The target was the iron-sulfur cluster repair protein YtfE from Gammaproteobacteria.

Target sequence: MTDTLIERTLSDLALSLPGSCALFHDYKLDFCCAGQRSLGEAASEQGLDARRIAEELQALPPVNEQTDWRLTSNDQLIDHILERYHKVHREQLPALIPLAERVEKTHAAHPQCPAGLTAHLKTIQEELEWHMCKEESVLFPWLRQGIPLSHVQGPIGVMRHEHDEHSQSLAVLADLTDDLTVPADGCNSWRRLYSGLEELRRDLMQHIHLENNLLFLGANHPA

Starting minibinder sequence: MLTEEEKRYNLEFARMFVRLLVPWRRIKGTVTEEKIEEDIERYAKAFDVDIEDLRREAEKHMRE

Structure prediction before any mutation:
């Protein structure tokens, strides 16, 4: 059983075992943009014990969420992405940017101050909004009409490239914040900021995962 | 080898990207001819379309 999981790709595990995404996040395994690698390959590249990770996957409790997105139509998946991710990101970033600005200003002399974080979040907001605009205005309407994925590989390639850039932006976020580690003497605003940034990071990775590894790969979804 | 249908969708998608790109950059105050040209070159390559089609599309929307 554990040997079977080790041979499966990160993307397949993330789609079939919803609780796996949280575990992959904790292990820093890139299931959203590099999910075509097997668990064994990805673990080995990072010096992780693939058998231990497979055992933790087998021990995951059942997830209350019952939606298997692999069984949904493009319309249902697009509606979910728009409501759960596109809309939510537009709410997350405007709340986080002023909070980051306050933390950076208040703690400018602190040795662990996330200097540059506010500017980075403004860049993320602009790039993500532009990205979502192209999906909402052009690509998603075509996918709802049933245009075959074989006909739109150029557009999909551009979106995949932008997802790689978003993943890189999350890596910069981690560098600026020591992987979202609040200093021992951190204030409540600092704790709220990093908690909200963790939500943004996990939401964005799940958002990219559903697009890259399900919507953009197509296959017949049950109508 | 792209079919004629695939070429048509690539061109139309690239044109729609250019239609959105010019006003987006203008509103954000980051529009420059150099930045727009860089985007056009990237899209022409990514979509395998004639770059002059995209330049004409951008010029049309820059004058509105």

All structures and binding effects described here are computed predictions, and none was measured in an experiment.

## Variant 1: F13V

F13V, in the binder's first helix, was computed to be unfavorable. The phenylalanine had rested against a hydrophobic patch formed by target V138, L139, W142 and P155. With valine, the binder could not be placed reliably on the target, so there were no new contacts to interpret. A short, branched side chain probably could not span the surface that the ring had covered, and the starting design remained the parent sequence.

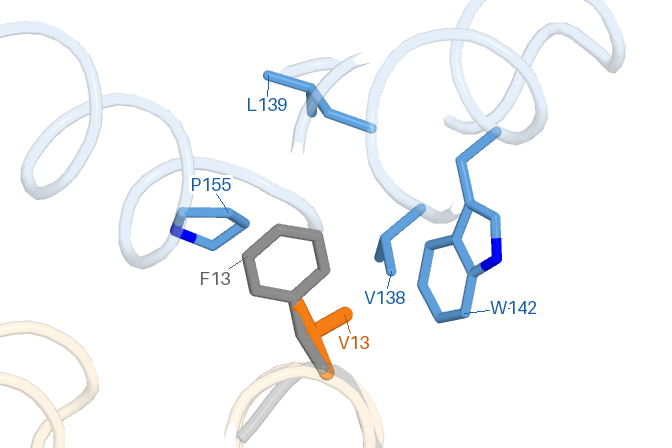
F13V is shown with target V138, L139, W142 and P155, with the old side chain in gray, the new one in orange and target residues in blue. The close-ups each come from a single predicted structure, whose polar contacts are dashed; the text follows the consensus of the predictions, so the two can differ.

## Variant 2: E5Q

The E5Q mutation, near the start of helix 1, was computed to be neutral and was not kept. Glutamate and glutamine both lay against target H151. Since the two are nearly the same size and shape, this contact did not appear to depend on a negative charge.

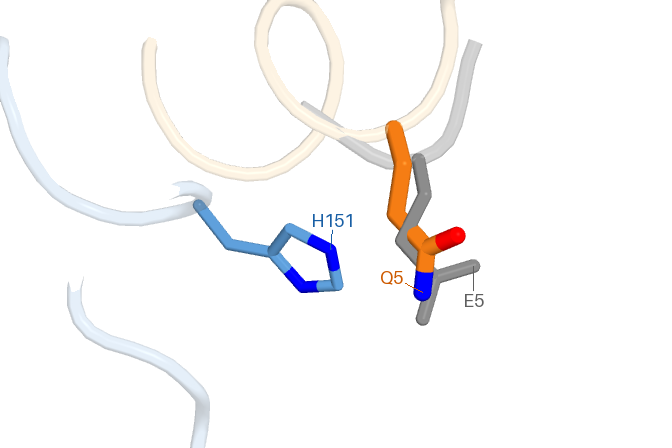
E5Q is shown beside target H151.

## Variant 3: W24L

Farther along helix 1, W24L made no appreciable computed difference. Tryptophan had touched target E129 and W130, whereas leucine reached only W130. Elsewhere, binder Y9 picked up target V152, while binder F13 and F17 lost target L139 and M159, respectively. A smaller hydrophobic group next to W130 seemed sufficient, but it offered no advantage, and the parent sequence kept its tryptophan.

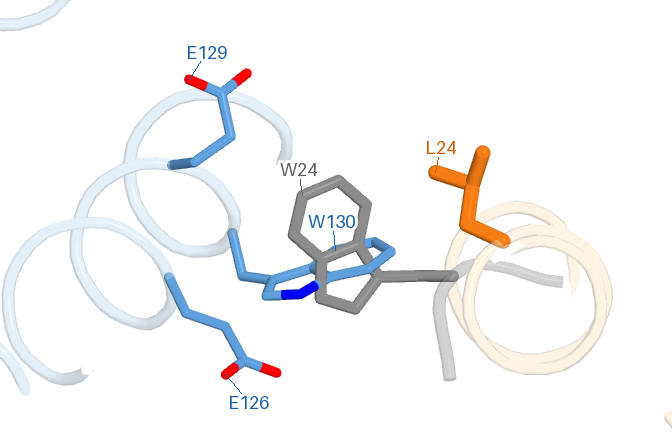
W24L is shown with target E126, E129 and W130.

## Variant 4: L21R

L21R was computed to be favorable and was taken into the parent sequence. This helix 1 position contacted target W130 both before and after the mutation. New contacts appeared elsewhere, between binder Y9 and target V152 and between binder W24 and target C133.

Arginine formed no salt bridge here. Its long, flexible side chain can lie along an indole ring, however, and it may have adapted to W130 more easily than the shorter, branched leucine.

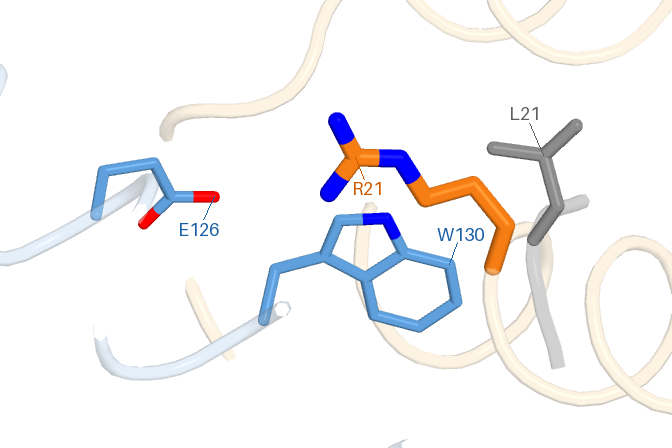
L21R is shown near target E126 and W130.

## Variant 5: E12M

E12M, also in helix 1, was computed to be strongly favorable. Like the glutamate before it, methionine leaned against target W142, but it presented an uncharged thioether in place of a carboxylate. Methionine suits aromatic surfaces, while a carboxylate is costly to strip of water, which probably accounted for the gain.

Nearby, binder F13 added target I147 and V152, and binder F17 added target P155. Binder E6 and Y9 gave up target H151 and V152, respectively. The parent sequence now carried E12M/L21R.

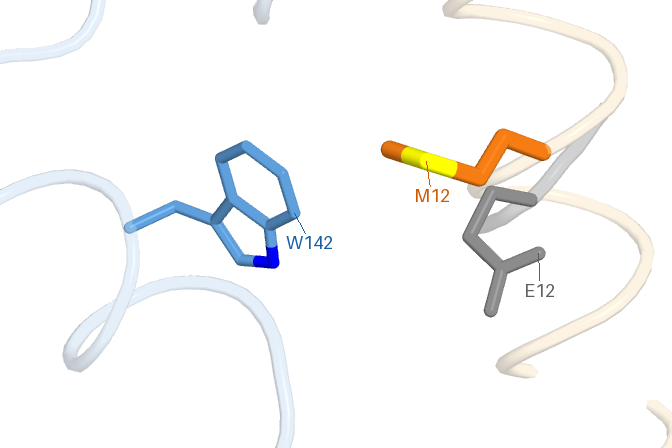
E12M is shown next to target W142.

## Variant 6: R21M

The computed effect of R21M was neutral, so arginine stayed. Methionine preserved the contact with target W130. The variant lost the contact of binder W24 with target C133, a hydrogen bond from binder T30 to target E126 and a salt bridge from binder R42 to target E165, all without evident cost. That methionine could stand in for arginine suggested that length and flexibility mattered more at position 21 than positive charge.

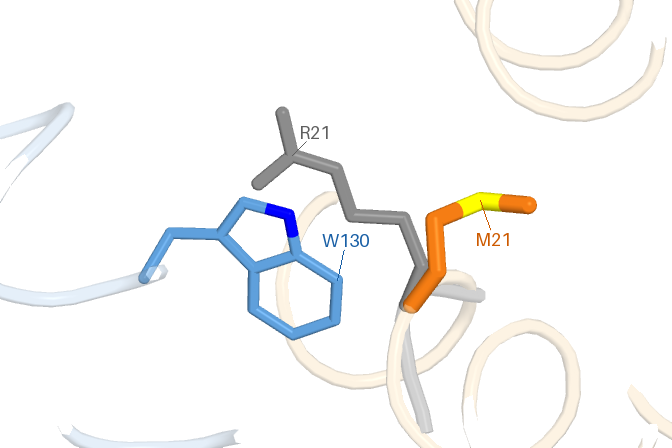
R21M is shown with target W130.

## Variant 7: F47Q

In the binder's second helix, F47Q was computed to be strongly unfavorable and was set aside. The phenyl ring had covered target G154, P155 and V158, and glutamine retained only V158. Glycine leaves the surface of a helix exposed, and together with proline and valine it makes a shallow, largely nonpolar seat that probably suited a flat ring better than a polar amide.

Helix 1 contacts also shifted. Binder F13 traded target I147 and V152 for V158, binder F17 lost target V138, and binder E6 and Y9 regained target H151 and V152, respectively.

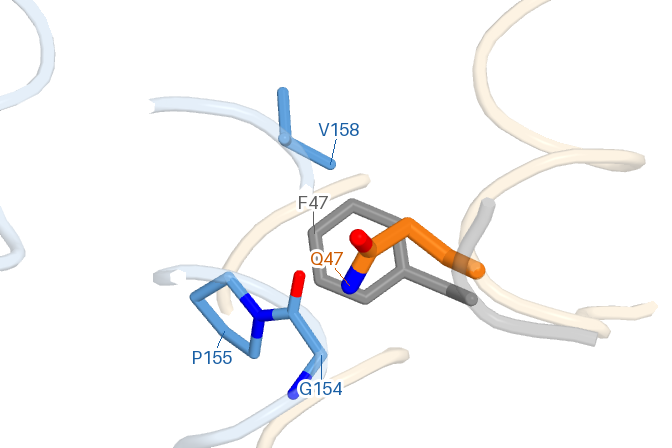
F47Q is shown against target G154, P155 and V158.

## Variant 8: F47N

F47N was computed to be unfavorable as well, and the parent sequence was unchanged. Asparagine lost target G154 and P155 and only grazed V158, while the helix 1 contacts rearranged just as they had with glutamine. Both amides thus left the ring's seat uncovered. The contacts did not explain why the shorter one cost less.

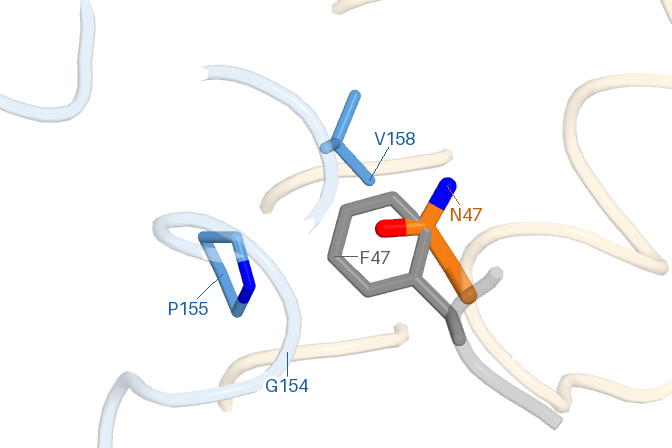
F47N is shown with target G154, P155 and V158.

## Variant 9: Y9Q

Back in helix 1, Y9Q was computed to be highly unfavorable, and tyrosine was retained. Its ring had bridged target W142, I147 and H151, whereas glutamine touched H151 alone. Binder E5 also lost target H151, and binder F13 lost target I147. A new salt bridge between binder K35 and target E126 did not compensate. This aromatic and aliphatic corner of the target appeared to need a broad ring against it.

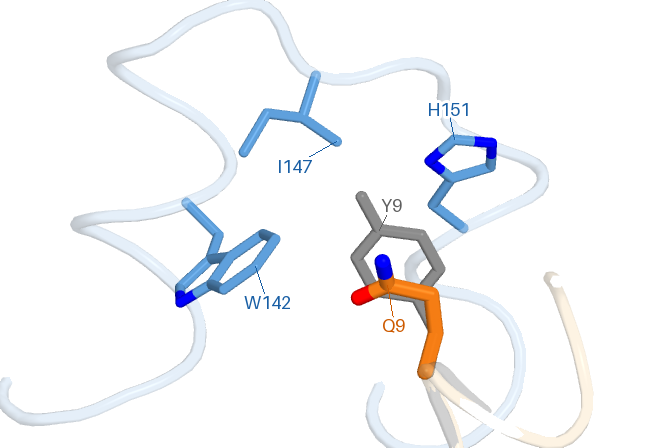
Y9Q is shown among target W142, I147 and H151.

## Variant 10: L20G

L20G had a strongly unfavorable computed effect and was dropped. In the parent sequence, this helix 1 leucine nestled among target W130, C133, K134 and S137. Glycine kept only a glancing contact with W130, and binder Y9 and F13 both lost target I147. Binder R21 gained a salt bridge to target E127 and binder R42 a contact with target H161, but these did not rescue the variant.

Removing the side chain probably left a hollow in the interface. Glycine also tends to destabilize helices, and the two effects could not be separated here.

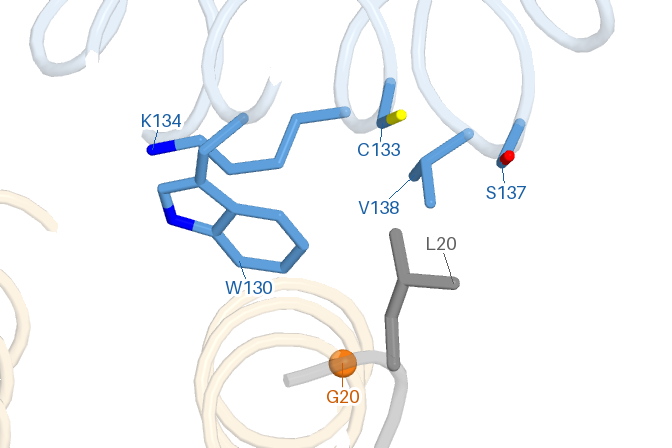
L20G is shown with target W130, C133, K134, S137 and V138.

## Variant 11: F17E

F17E, in the middle of helix 1, was computed to be neutral. Phenylalanine had contacted target K134, V138, P155, V158 and M159. Glutamate kept only K134, but formed a salt bridge with it, while also coming near the like charge of target E162. The ion pair may have roughly repaid the lost hydrophobic contact.

Around it, binder F13 exchanged target I147 and V152 for K134, binder L20 lost target C133, and binder E6 and Y9 gained target H151 and V152, respectively. With no net benefit, F17 stayed in the parent sequence.

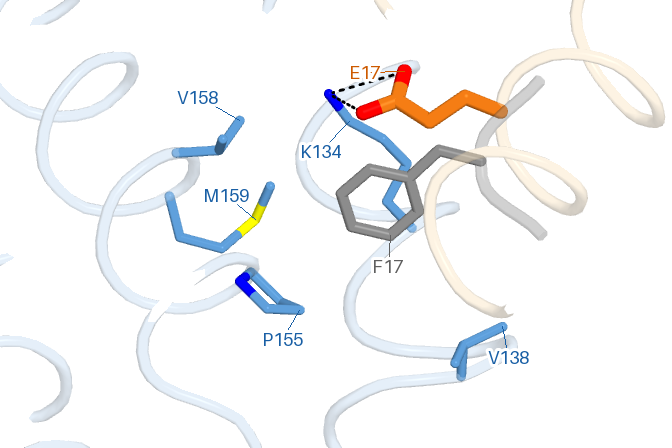
F17E is shown with target K134, V138, P155, V158 and M159.

## Variant 12: Y9F

Y9F left the computed outcome essentially unchanged and was not carried forward. Phenylalanine met target W142, I147 and H151 just as tyrosine had. Set beside Y9Q, this suggested that the aromatic ring did the work at position 9 and that the hydroxyl was dispensable.

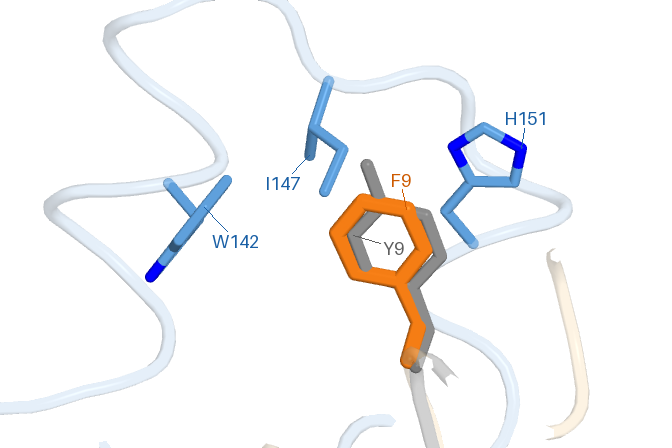
Y9F is shown beside target W142, I147 and H151.

## Variant 13: F17Y

F17Y was computed to be unfavorable and was not adopted. Tyrosine lay against target W130 and K134 and hydrogen-bonded to the lysine, but it left V138, P155, V158 and M159. As with F17E, binder F13 lost target I147 and V152, binder L20 lost target C133, and binder E6 and Y9 gained target H151 and V152.

The hydroxyl may have drawn the ring away from the nonpolar patch toward a polar partner. Glutamate had abandoned the same patch without penalty, so perhaps a hydrogen bond to K134 was poorer compensation than a salt bridge.

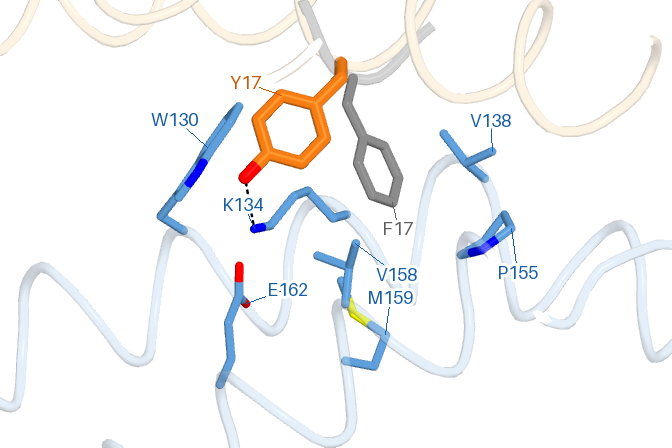
F17Y is shown with target W130, K134, V138, P155, V158, M159 and E162.

## Variant 14: M12Q

The M12Q variant was computed to be strongly unfavorable, and methionine remained. Glutamine still reached target W142, and the only contact lost was between binder F13 and target I147. Glutamine is about as long as methionine and is also uncharged, so removing the original glutamate's charge was apparently not enough. Together, the residues tried at position 12 pointed to a need for nonpolar surface against W142.

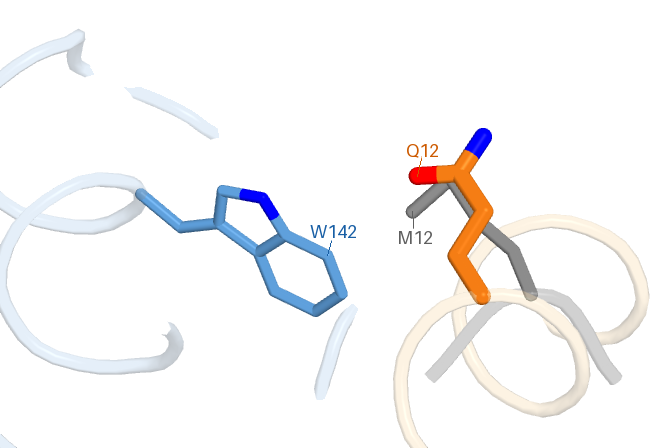
M12Q is shown beside target W142.

## Variant 15: Y9R

Y9R was computed to be unfavorable, leaving the parent sequence as it was. Arginine held on to target H151 but lost W142 and I147. Binder E5 and F13 again lost target H151 and I147, respectively. The penalty was smaller than with glutamine, possibly because arginine has a longer aliphatic stem, but neither polar side chain reproduced the contacts of an aromatic ring.

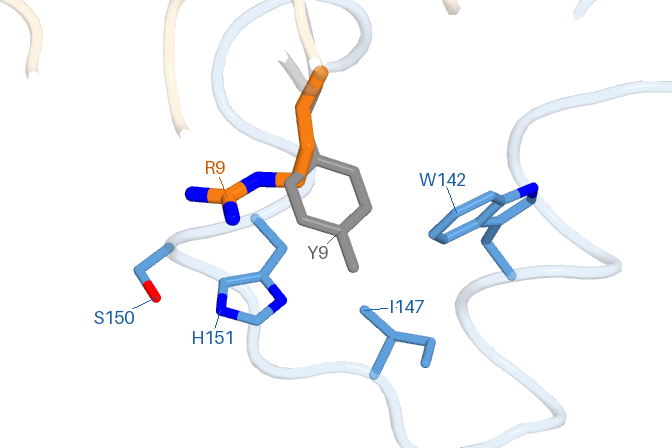
Y9R is shown with target W142, I147, S150 and H151.

## Variant 16: R42K

In helix 2, R42K was computed to be favorable, and it joined E12M/L21R in the parent sequence. Arginine had formed a salt bridge with target E165, whereas lysine merely brushed target E162. Binder W24 lost target C133, and the hydrogen bonds from binder T30 to target E126 and from binder Y43 to target K134 also disappeared. These changes did not explain the improvement, although they suggested that those polar interactions were not essential.

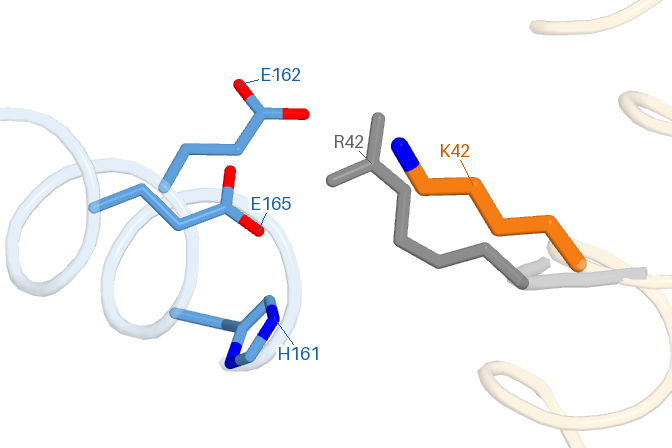
R42K is shown near target H161, E162 and E165.

## Variant 17: F13L

F13L was computed to be very unfavorable and was discarded. In this parent sequence, phenylalanine spanned target V138, W142, I147, V152 and P155, and leucine fell short of V138 and I147. Binder K42 formed a salt bridge with target E162 but also approached the positive charge of target K134, and binder W24 regained target C133.

As with valine earlier, hydrophobicity alone did not suffice. The patch seemed to call for the reach and flat shape of the phenyl ring.

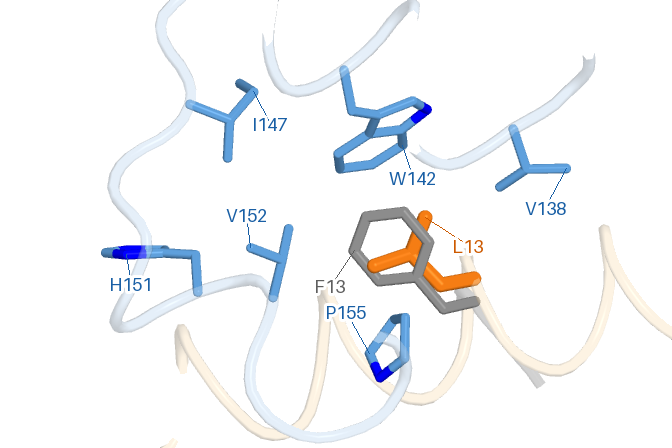
F13L is shown among target V138, W142, I147, H151, V152 and P155.

## Variant 18: R21L

R21L, which restored the starting residue, was computed to be unfavorable, so arginine was kept. Leucine still touched target W130, and binder Y43 recovered its hydrogen bond to target K134, so the contacts gave no clear reason for the decline. The result did agree with L21R in the earlier background, and it fitted the idea that W130 was better served by a long, flexible neighbor such as arginine or methionine.

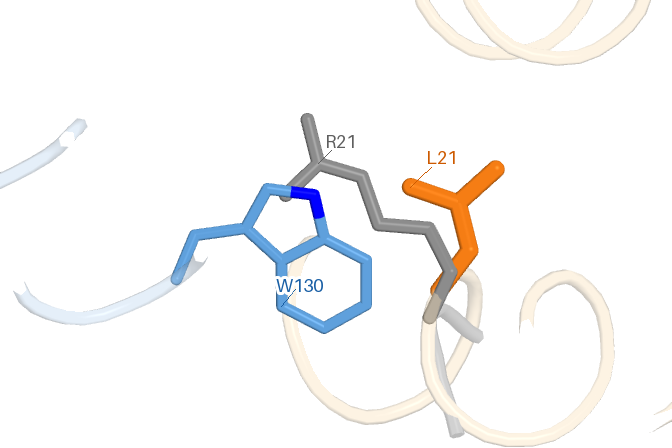
R21L is shown next to target W130.

## The resulting design

The best design overall carried E12M/L21R/R42K. It was computed to be far more favorable than the starting sequence, and its interface was predicted with confidence.

Final sequence: MLTEEEKRYNLMFARMFVRLRVPWRRIKGTVTEEKIEEDIEKYAKAFDVDIEDLRREAEKHMRE

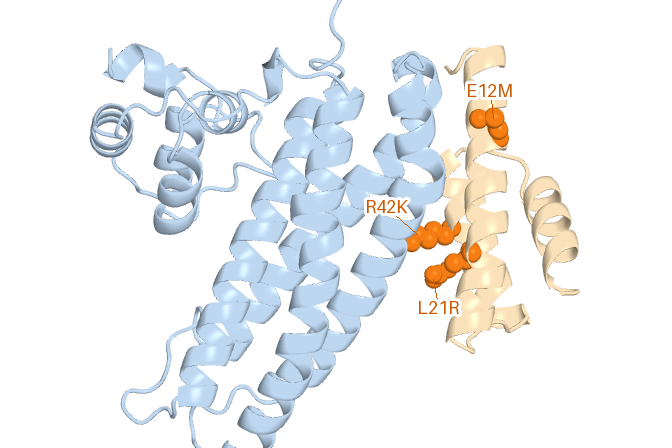
The whole final complex is shown with the target in pale blue, the binder in pale orange and the side chains changed by E12M/L21R/R42K as orange spheres.

## What this target wants from a binder

The predictions favored a largely nonpolar binder face laid across the target helices bearing W130 to W142 and S150 to M159. They favored an aromatic ring, tyrosine or phenylalanine, at binder position 9, methionine at 12 and phenylalanine at 13, all gathered around target W142. Leucine at binder position 20 filled the space beside target W130 and C133, and phenylalanine at 47 covered target G154, P155 and V158. The substitutions to avoid were polar residues at 9, 12 or 47, smaller aliphatic residues at 13, and glycine at 20.

Elsewhere on the binder there was more latitude. Position 17 accepted phenylalanine on the hydrophobic patch or glutamate paired with target K134, although tyrosine was disfavored. Position 21 did better with a long, flexible side chain than with leucine, lysine was preferred to arginine at 42 for no evident structural reason, and E5Q and W24L were tolerated. Overall, predicted binding depended more on well-fitted aromatic and hydrophobic side chains than on added salt bridges or hydrogen bonds.